# Design review: a nanobody against the TPR repeat-containing protein YrrB

The starting design is a 119-residue nanobody with no reliably predicted position on its target, the bacterial TPR repeat-containing protein YrrB.

Target sequence: MEGAQAGDAFTEMLQKGSHAVQQRRLDVAVPLLEQAVQLRPDSFEARFWLGAAYALLERWDDAAQQLERARDLNPHAPTVWFNLGVVYWRLQRVGEAVDCFEATLQLDPNHQGAKRALATIVQSRVDTELTPL

Starting design: QLQLVESGGGLVQPGGSLRLSCEASGFSDRNFVDYWYRQAPGKQRELVAFITSGGTEFYADSVKGRFTISRDNAKNTVYLQMNSLRPEDTAIYYCAKLGFNSTDAEFYWGKGTPVTVSS

A model of the two together, with the target as the first chain:
């Protein structure tokens, strides 16, 4: 039962790792999720949760790498687009962040986080770029 | 030359309606977020509404249910339908386009169209 044994280990690491992210136990989450990605490099869920964990650690470049892979694996999940948008925004890659928030809204038109992010970006540029003389 | 021209403003009684238009010329085929903002005397600029290139609409709480943003790409025109107008809607209304490349943003605005809501 060699394949089932590897599948069981992956499933356990992913479940424990994602749970630890939700509890903000990132010291537990990251090693588990790195191992899950090692076991299955093309798992959307492992890539997504590892990216989320890196983002919570403010490891923005590491987060972007994992979330870019997760997006490529499943471009129909609004949560991966939203998280990638936030990461790009923290990296000062505002144009890419806007594209990600728009993709989020195409997939989930009621996504309040993406709406607020776009509104914040638009308002900030209005205040900065077009101050009256 | 890139240009945004607002029209449709004017004097209207409370409860009335106006439809603002924003005609764009000289813009490329790139996707933009189109938005309206307003500024009343002595007040900060307020974002009123935007519409994304994919057609998703956003409205400030102060105008939800009363205003509708829309776009006619064939005419290069963005509209703001304003219903149930109130005196606090009195402002100069500006349309704008917000475009991005990978690291930069582009803003363009019109000269504004005044709206006065008064008895």

Every structure and outcome here comes from prediction, not measurement. Each step mutates the working design, meaning the best one so far. Residues are numbered sequentially along each chain, not by an antibody scheme.

## 1. Gly99Val

Gly99Val adds a branched side chain in the binder's CDR3, where the glycine has no assignable contacts. The variant should bind the target about as well as the working design. The valine finds no consistent partner, which may be why the added bulk matters little. Glycine stays.

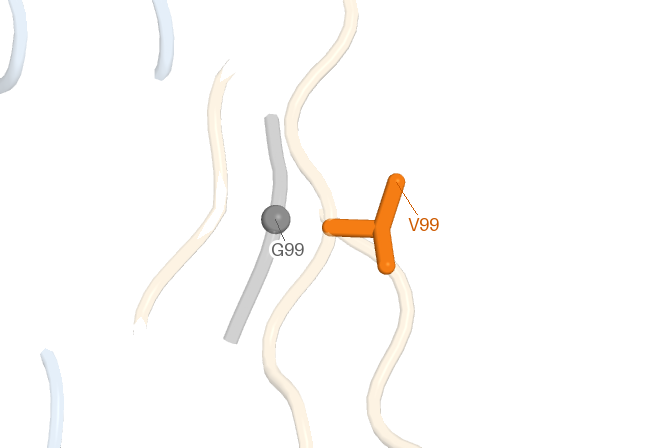
Gly99Val, with the old side chain gray and the new one orange; target residues, blue in close-ups, are too distant to be drawn here. Each close-up shows one of several predicted models, with close polar atoms joined by dashes; the description keeps to bonds found in a majority of the models.

## 2. Phe50Trp

Phe50Trp enlarges an aromatic residue in CDR2 whose partners are likewise undefined. If this mutation is made, the binder is predicted to bind the target worse. The variant also lacks a dependable pose, so contacts cannot explain the loss. Phenylalanine stays.

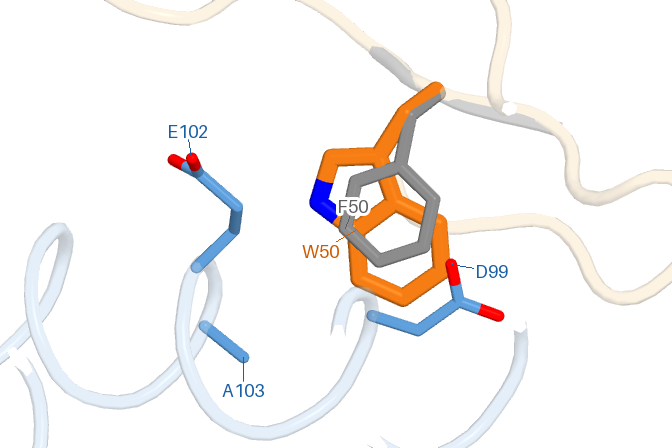
Phe50Trp, with the old binder laid onto the new pose beside target Asp99, Glu102 and Ala103.

## 3. Phe100Asn

Phe100Asn replaces a CDR3 ring, with no established contacts, by a small polar amide. The mutation is a predicted gain for binding. The nanobody now takes a defined position, with Asn100 resting against target Asp99 and hydrogen-bonding to it. An amide can donate a hydrogen bond to a carboxylate, so it probably suits this acidic spot better than a hydrophobic ring does. Phe100Asn is carried forward.

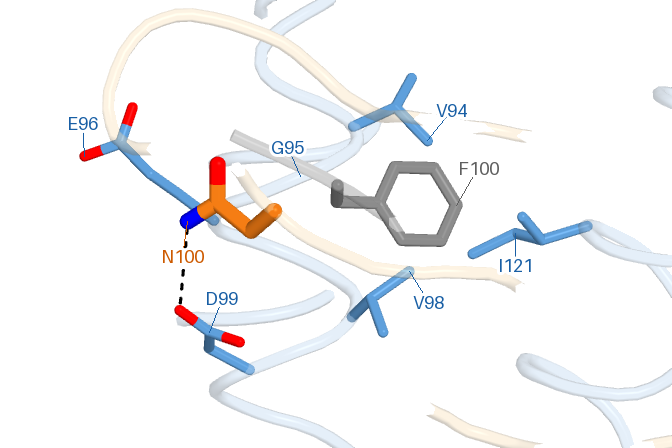
Phe100Asn with nearby target residues, including Gly95, Val98 and Asp99.

## 4. Phe50Glu

Phe50Glu puts an acid in place of the CDR2 ring, which now lies against target Leu118 and Ala119. The predicted effect on binding is strongly unfavorable. The variant has no clear pose, plausibly because burying a charge against these nonpolar residues is costly. Since tryptophan also fares worse, albeit in the starting design, both size and hydrophobicity seem to matter here. Phe50 is retained.

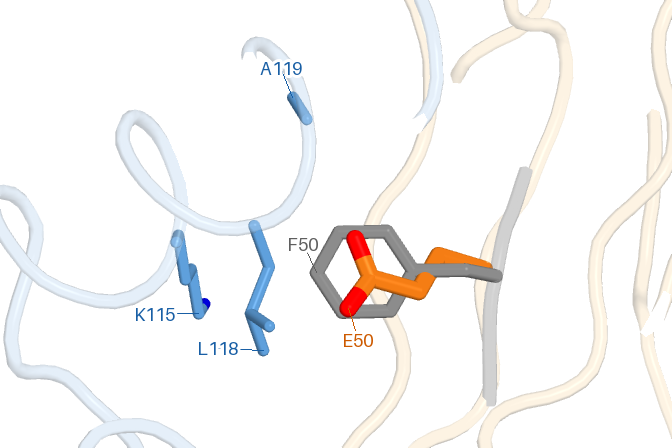
Phe50Glu, with the variant laid onto the earlier design's pose beside target Lys115, Leu118 and Ala119.

## 5. Tyr35Lys

Tyr35Lys exchanges a CDR1 ring that contacts target Val122 for a flexible, positively charged chain. For this binder, the mutation is expected to hinder binding severely. The nanobody can no longer be placed reliably. Lysine probably makes a poor substitute for a broad aromatic surface against valine, and the tyrosine stays.

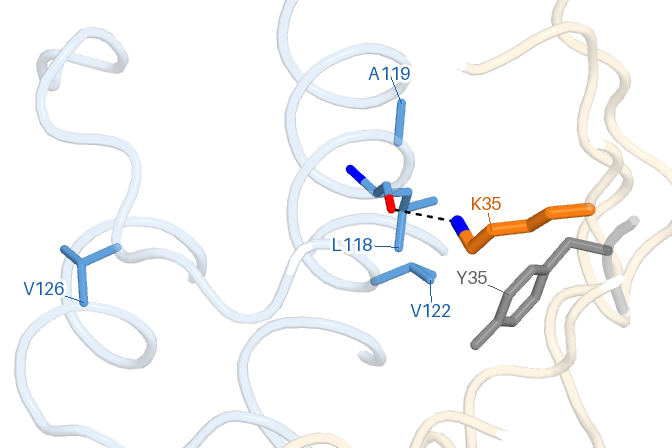
Tyr35Lys with target Leu118, Ala119, Val122 and Val126.

## 6. Thr56Ser

Thr56Ser removes a methyl group from a CDR2 residue that sits against target Leu105. The variant should bind the target less tightly than the working design. Serine only grazes Leu105, and the backbone of binder Ser53 loses its hydrogen bond to target Glu102. A new bond from binder Asn100 to the backbone of target Gly95 apparently does not compensate. The methyl may help seat the whole loop, and threonine is kept.

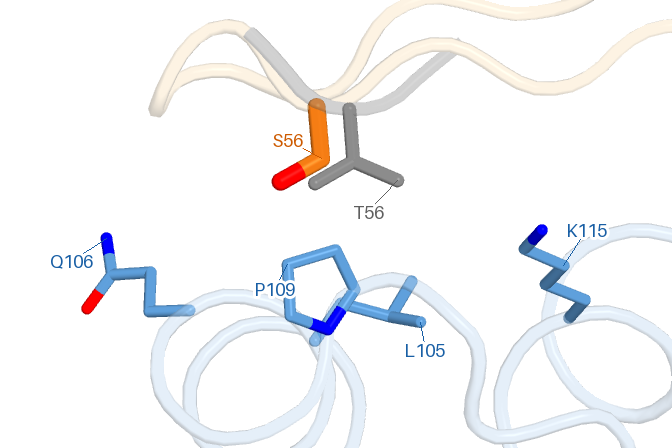
Thr56Ser with target Leu105, Gln106, Pro109 and Lys115.

## 7. Val33Asn

Val33Asn introduces an amide in CDR1, where valine presses against target Glu102. If this mutation is made, the binder is predicted to bind the target far worse. No trustworthy pose remains. Although asparagine could in principle hydrogen-bond to glutamate, valine's branched shape may be needed for close packing or for holding the local backbone. Val33 stays.

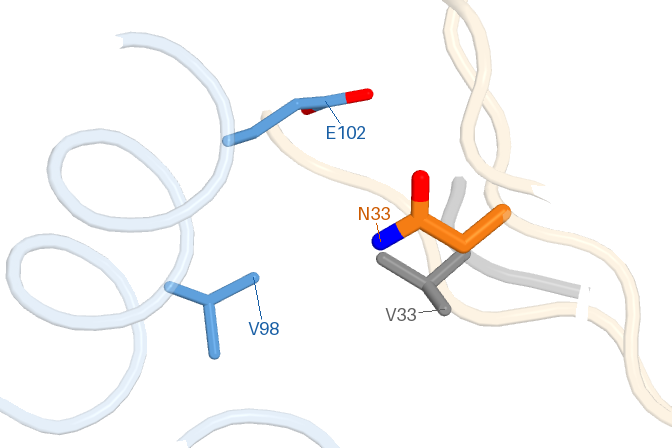
Val33Asn with target Val98 and Glu102.

## 8. Ala105Ile

Ala105Ile enlarges a CDR3 side chain in contact with target Val94. The mutation is a predicted loss for binding. Isoleucine still meets Val94 and gains no other partner, so the contacts alone do not account for the result. The extra bulk may disturb the loop's fit. Alanine is retained.

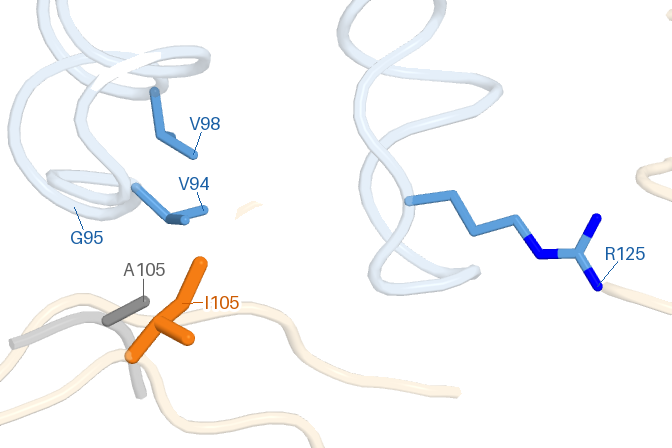
Ala105Ile with target Val94, Gly95, Val98 and Arg125.

## 9. Glu57Asp

Glu57Asp shortens an acidic CDR2 side chain that only brushes target Lys115. The computed effect on binding is strongly favorable. Aspartate's contact with Lys115 is just as marginal, leaving the gain without a direct explanation. One possibility is that the shorter chain better supports the shape of CDR2. Glu57Asp joins Phe100Asn in the working design.

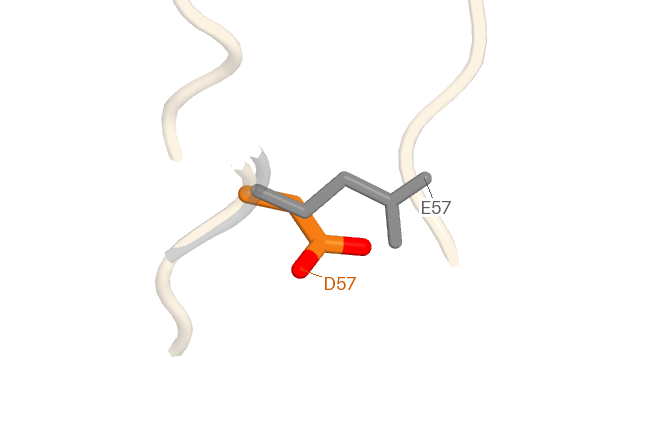
Glu57Asp, with no target residue near enough to be drawn.

## 10. Thr56Gly

Thr56Gly removes the CDR2 side chain that now rests on both Leu105 and Pro109 of the target. For this binder, the mutation is predicted to hinder binding greatly. The complex loses its defined arrangement. As with serine, lost nonpolar contact is a likely cause, and glycine may also loosen the loop. Thr56 stays.

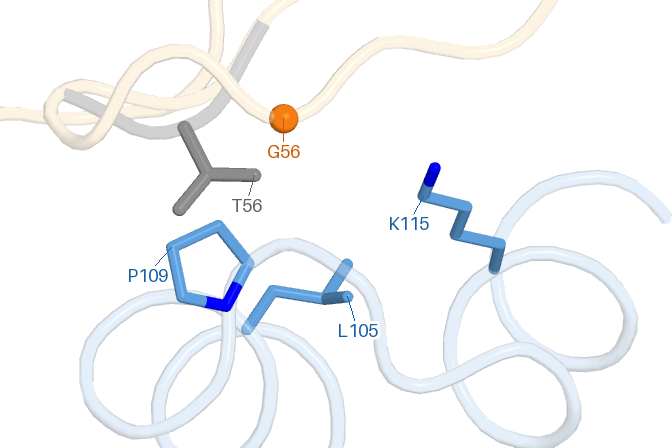
Thr56Gly with target Leu105, Pro109 and Lys115.

## 11. Ala105Leu

Ala105Leu places a longer hydrophobic chain where the CDR3 alanine touches target Val94. The variant should bind the target much less tightly than the working design. Its position on the target becomes uncertain. Isoleucine and leucine branch differently yet both fare worse, which suggests that room is limited here. Alanine is kept.

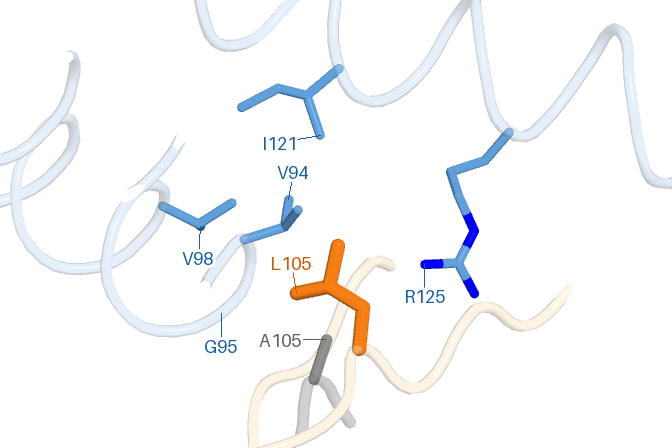
Ala105Leu with nearby target residues, including Val94, Ile121 and Arg125.

## 12. Phe32Arg

Phe32Arg puts a positive charge in CDR1, replacing a ring that scarcely reaches target Glu102. If this mutation is made, the binder is expected to bind the target better.

Arg32 forms a salt bridge with target Asp99, and the backbone of binder Val33 gains a hydrogen bond to Glu102. In exchange, binder Thr56 loses contact with target Pro109, while binder Asn100 gives up its packing against target Gly95 and its hydrogen bond to Asp99. The new interactions with this acidic patch appear to outweigh those losses. Phe32Arg is carried forward.

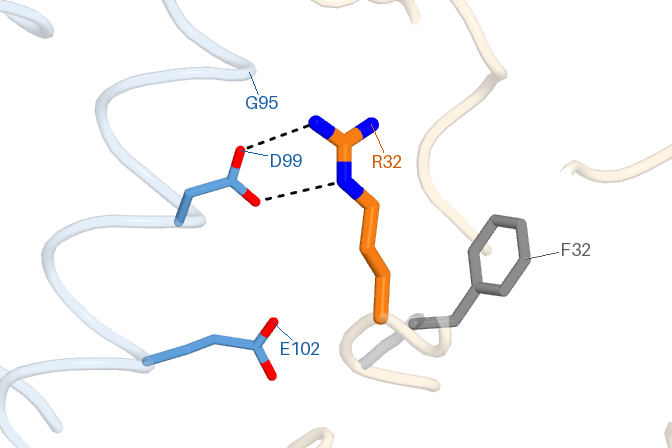
Phe32Arg with target Gly95, Asp99 and Glu102.

## 13. Tyr35Phe

Tyr35Phe removes the hydroxyl from a CDR1 residue that lies against target Leu118 and Val122 and hydrogen-bonds to the Leu118 backbone. The mutation is predicted to be roughly binding-neutral. Phenylalanine keeps only the Val122 contact. Taken with the lysine result, this suggests that the ring against Val122 matters more than the hydrogen bond. The working design keeps tyrosine.

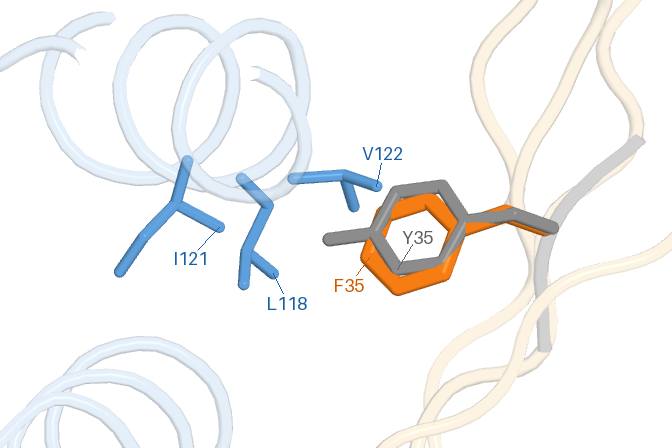
Tyr35Phe with target Leu118, Ile121 and Val122.

## 14. Ser102Thr

Ser102Thr adds a methyl group to a CDR3 residue in glancing contact with target Gly95 and Glu96. The modelled result is essentially no effect on binding. Thr102 makes a hydrogen bond to Glu96 through the two backbones, which may do little more than replace bonds to water. Serine stays.

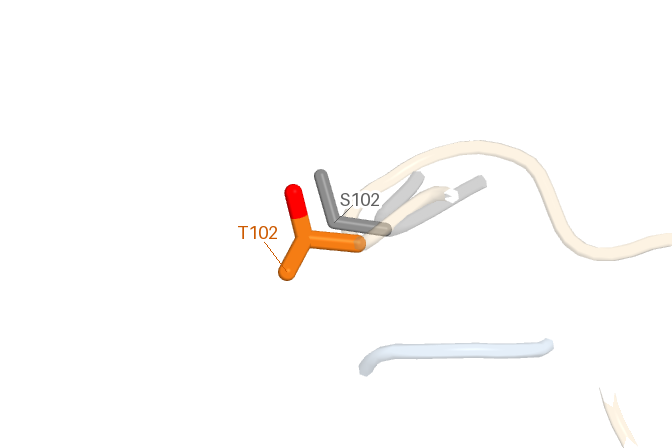
Ser102Thr, with no target residue close enough to be shown.

## 15. Gly54Ser

Gly54Ser adds a small polar side chain in CDR2, where glycine just skims target Gln106. For this binder, the mutation is expected to be about neutral for binding. Serine makes fuller contact with Gln106, but this spot seems to tolerate a small side chain without rewarding it. Glycine is retained.

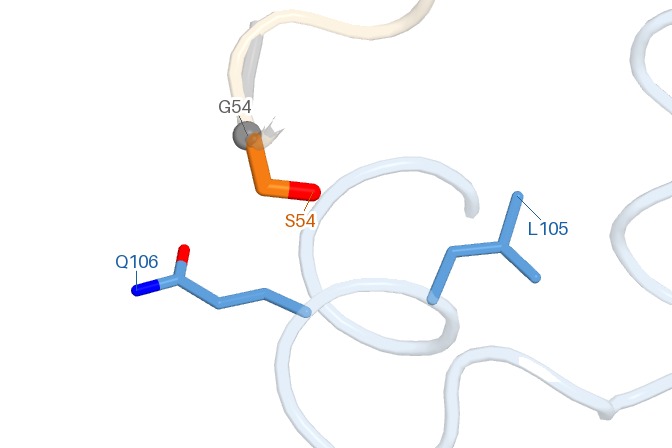
Gly54Ser with target Leu105 and Gln106.

## The resulting design

The best design overall carries Phe32Arg, Glu57Asp and Phe100Asn. It has a confidently modelled interface and is predicted to bind far better than the starting design.

Final sequence: QLQLVESGGGLVQPGGSLRLSCEASGFSDRNRVDYWYRQAPGKQRELVAFITSGGTDFYADSVKGRFTISRDNAKNTVYLQMNSLRPEDTAIYYCAKLGNNSTDAEFYWGKGTPVTVSS

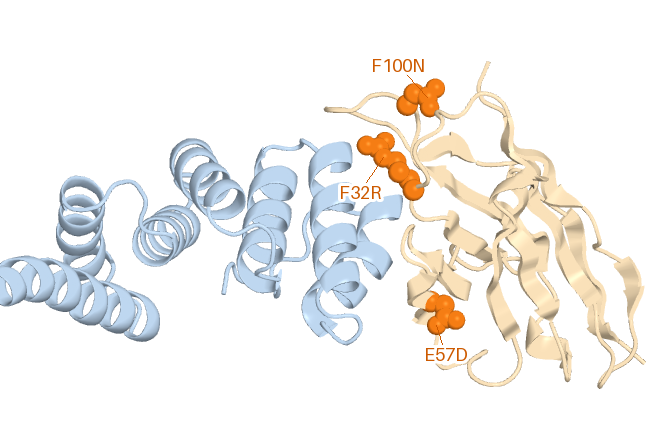
The whole final complex, with the target pale blue, the binder pale orange and the side chains that differ from the start as orange spheres.

## What this target wants from a binder

The predictions favor a binder that covers two neighboring, mostly helical surfaces. The first is largely nonpolar. Target Val122 is surrounded by binder Tyr35, Tyr37, Phe107 and Trp109, while target Ala119 meets binder Leu47, Phe50 and Phe58. Of these binder positions, only 35 and 50 are tested. Tyrosine or phenylalanine suits 35, and phenylalanine is preferred at 50.

The second surface is acidic. Target Asp99 forms salt bridges with binder Arg30 and Arg32, and target Glu102 takes hydrogen bonds from binder Ser53 and the Val33 backbone. Here the predictions favor arginine at 32 and valine at 33. They also favor asparagine over phenylalanine at 100, although its bond to Asp99 does not persist once Arg32 is present.

Around these surfaces, side-chain size appears to matter. The predictions prefer threonine at binder position 56 against target Leu105, alanine at binder position 105 near target Val94, and aspartate at 57 for reasons the contacts do not reveal. They argue against charged replacements for the rings at 35 and 50, tryptophan at 50, asparagine at 33, trimming the side chain at 56, and bulky hydrophobic residues at 105.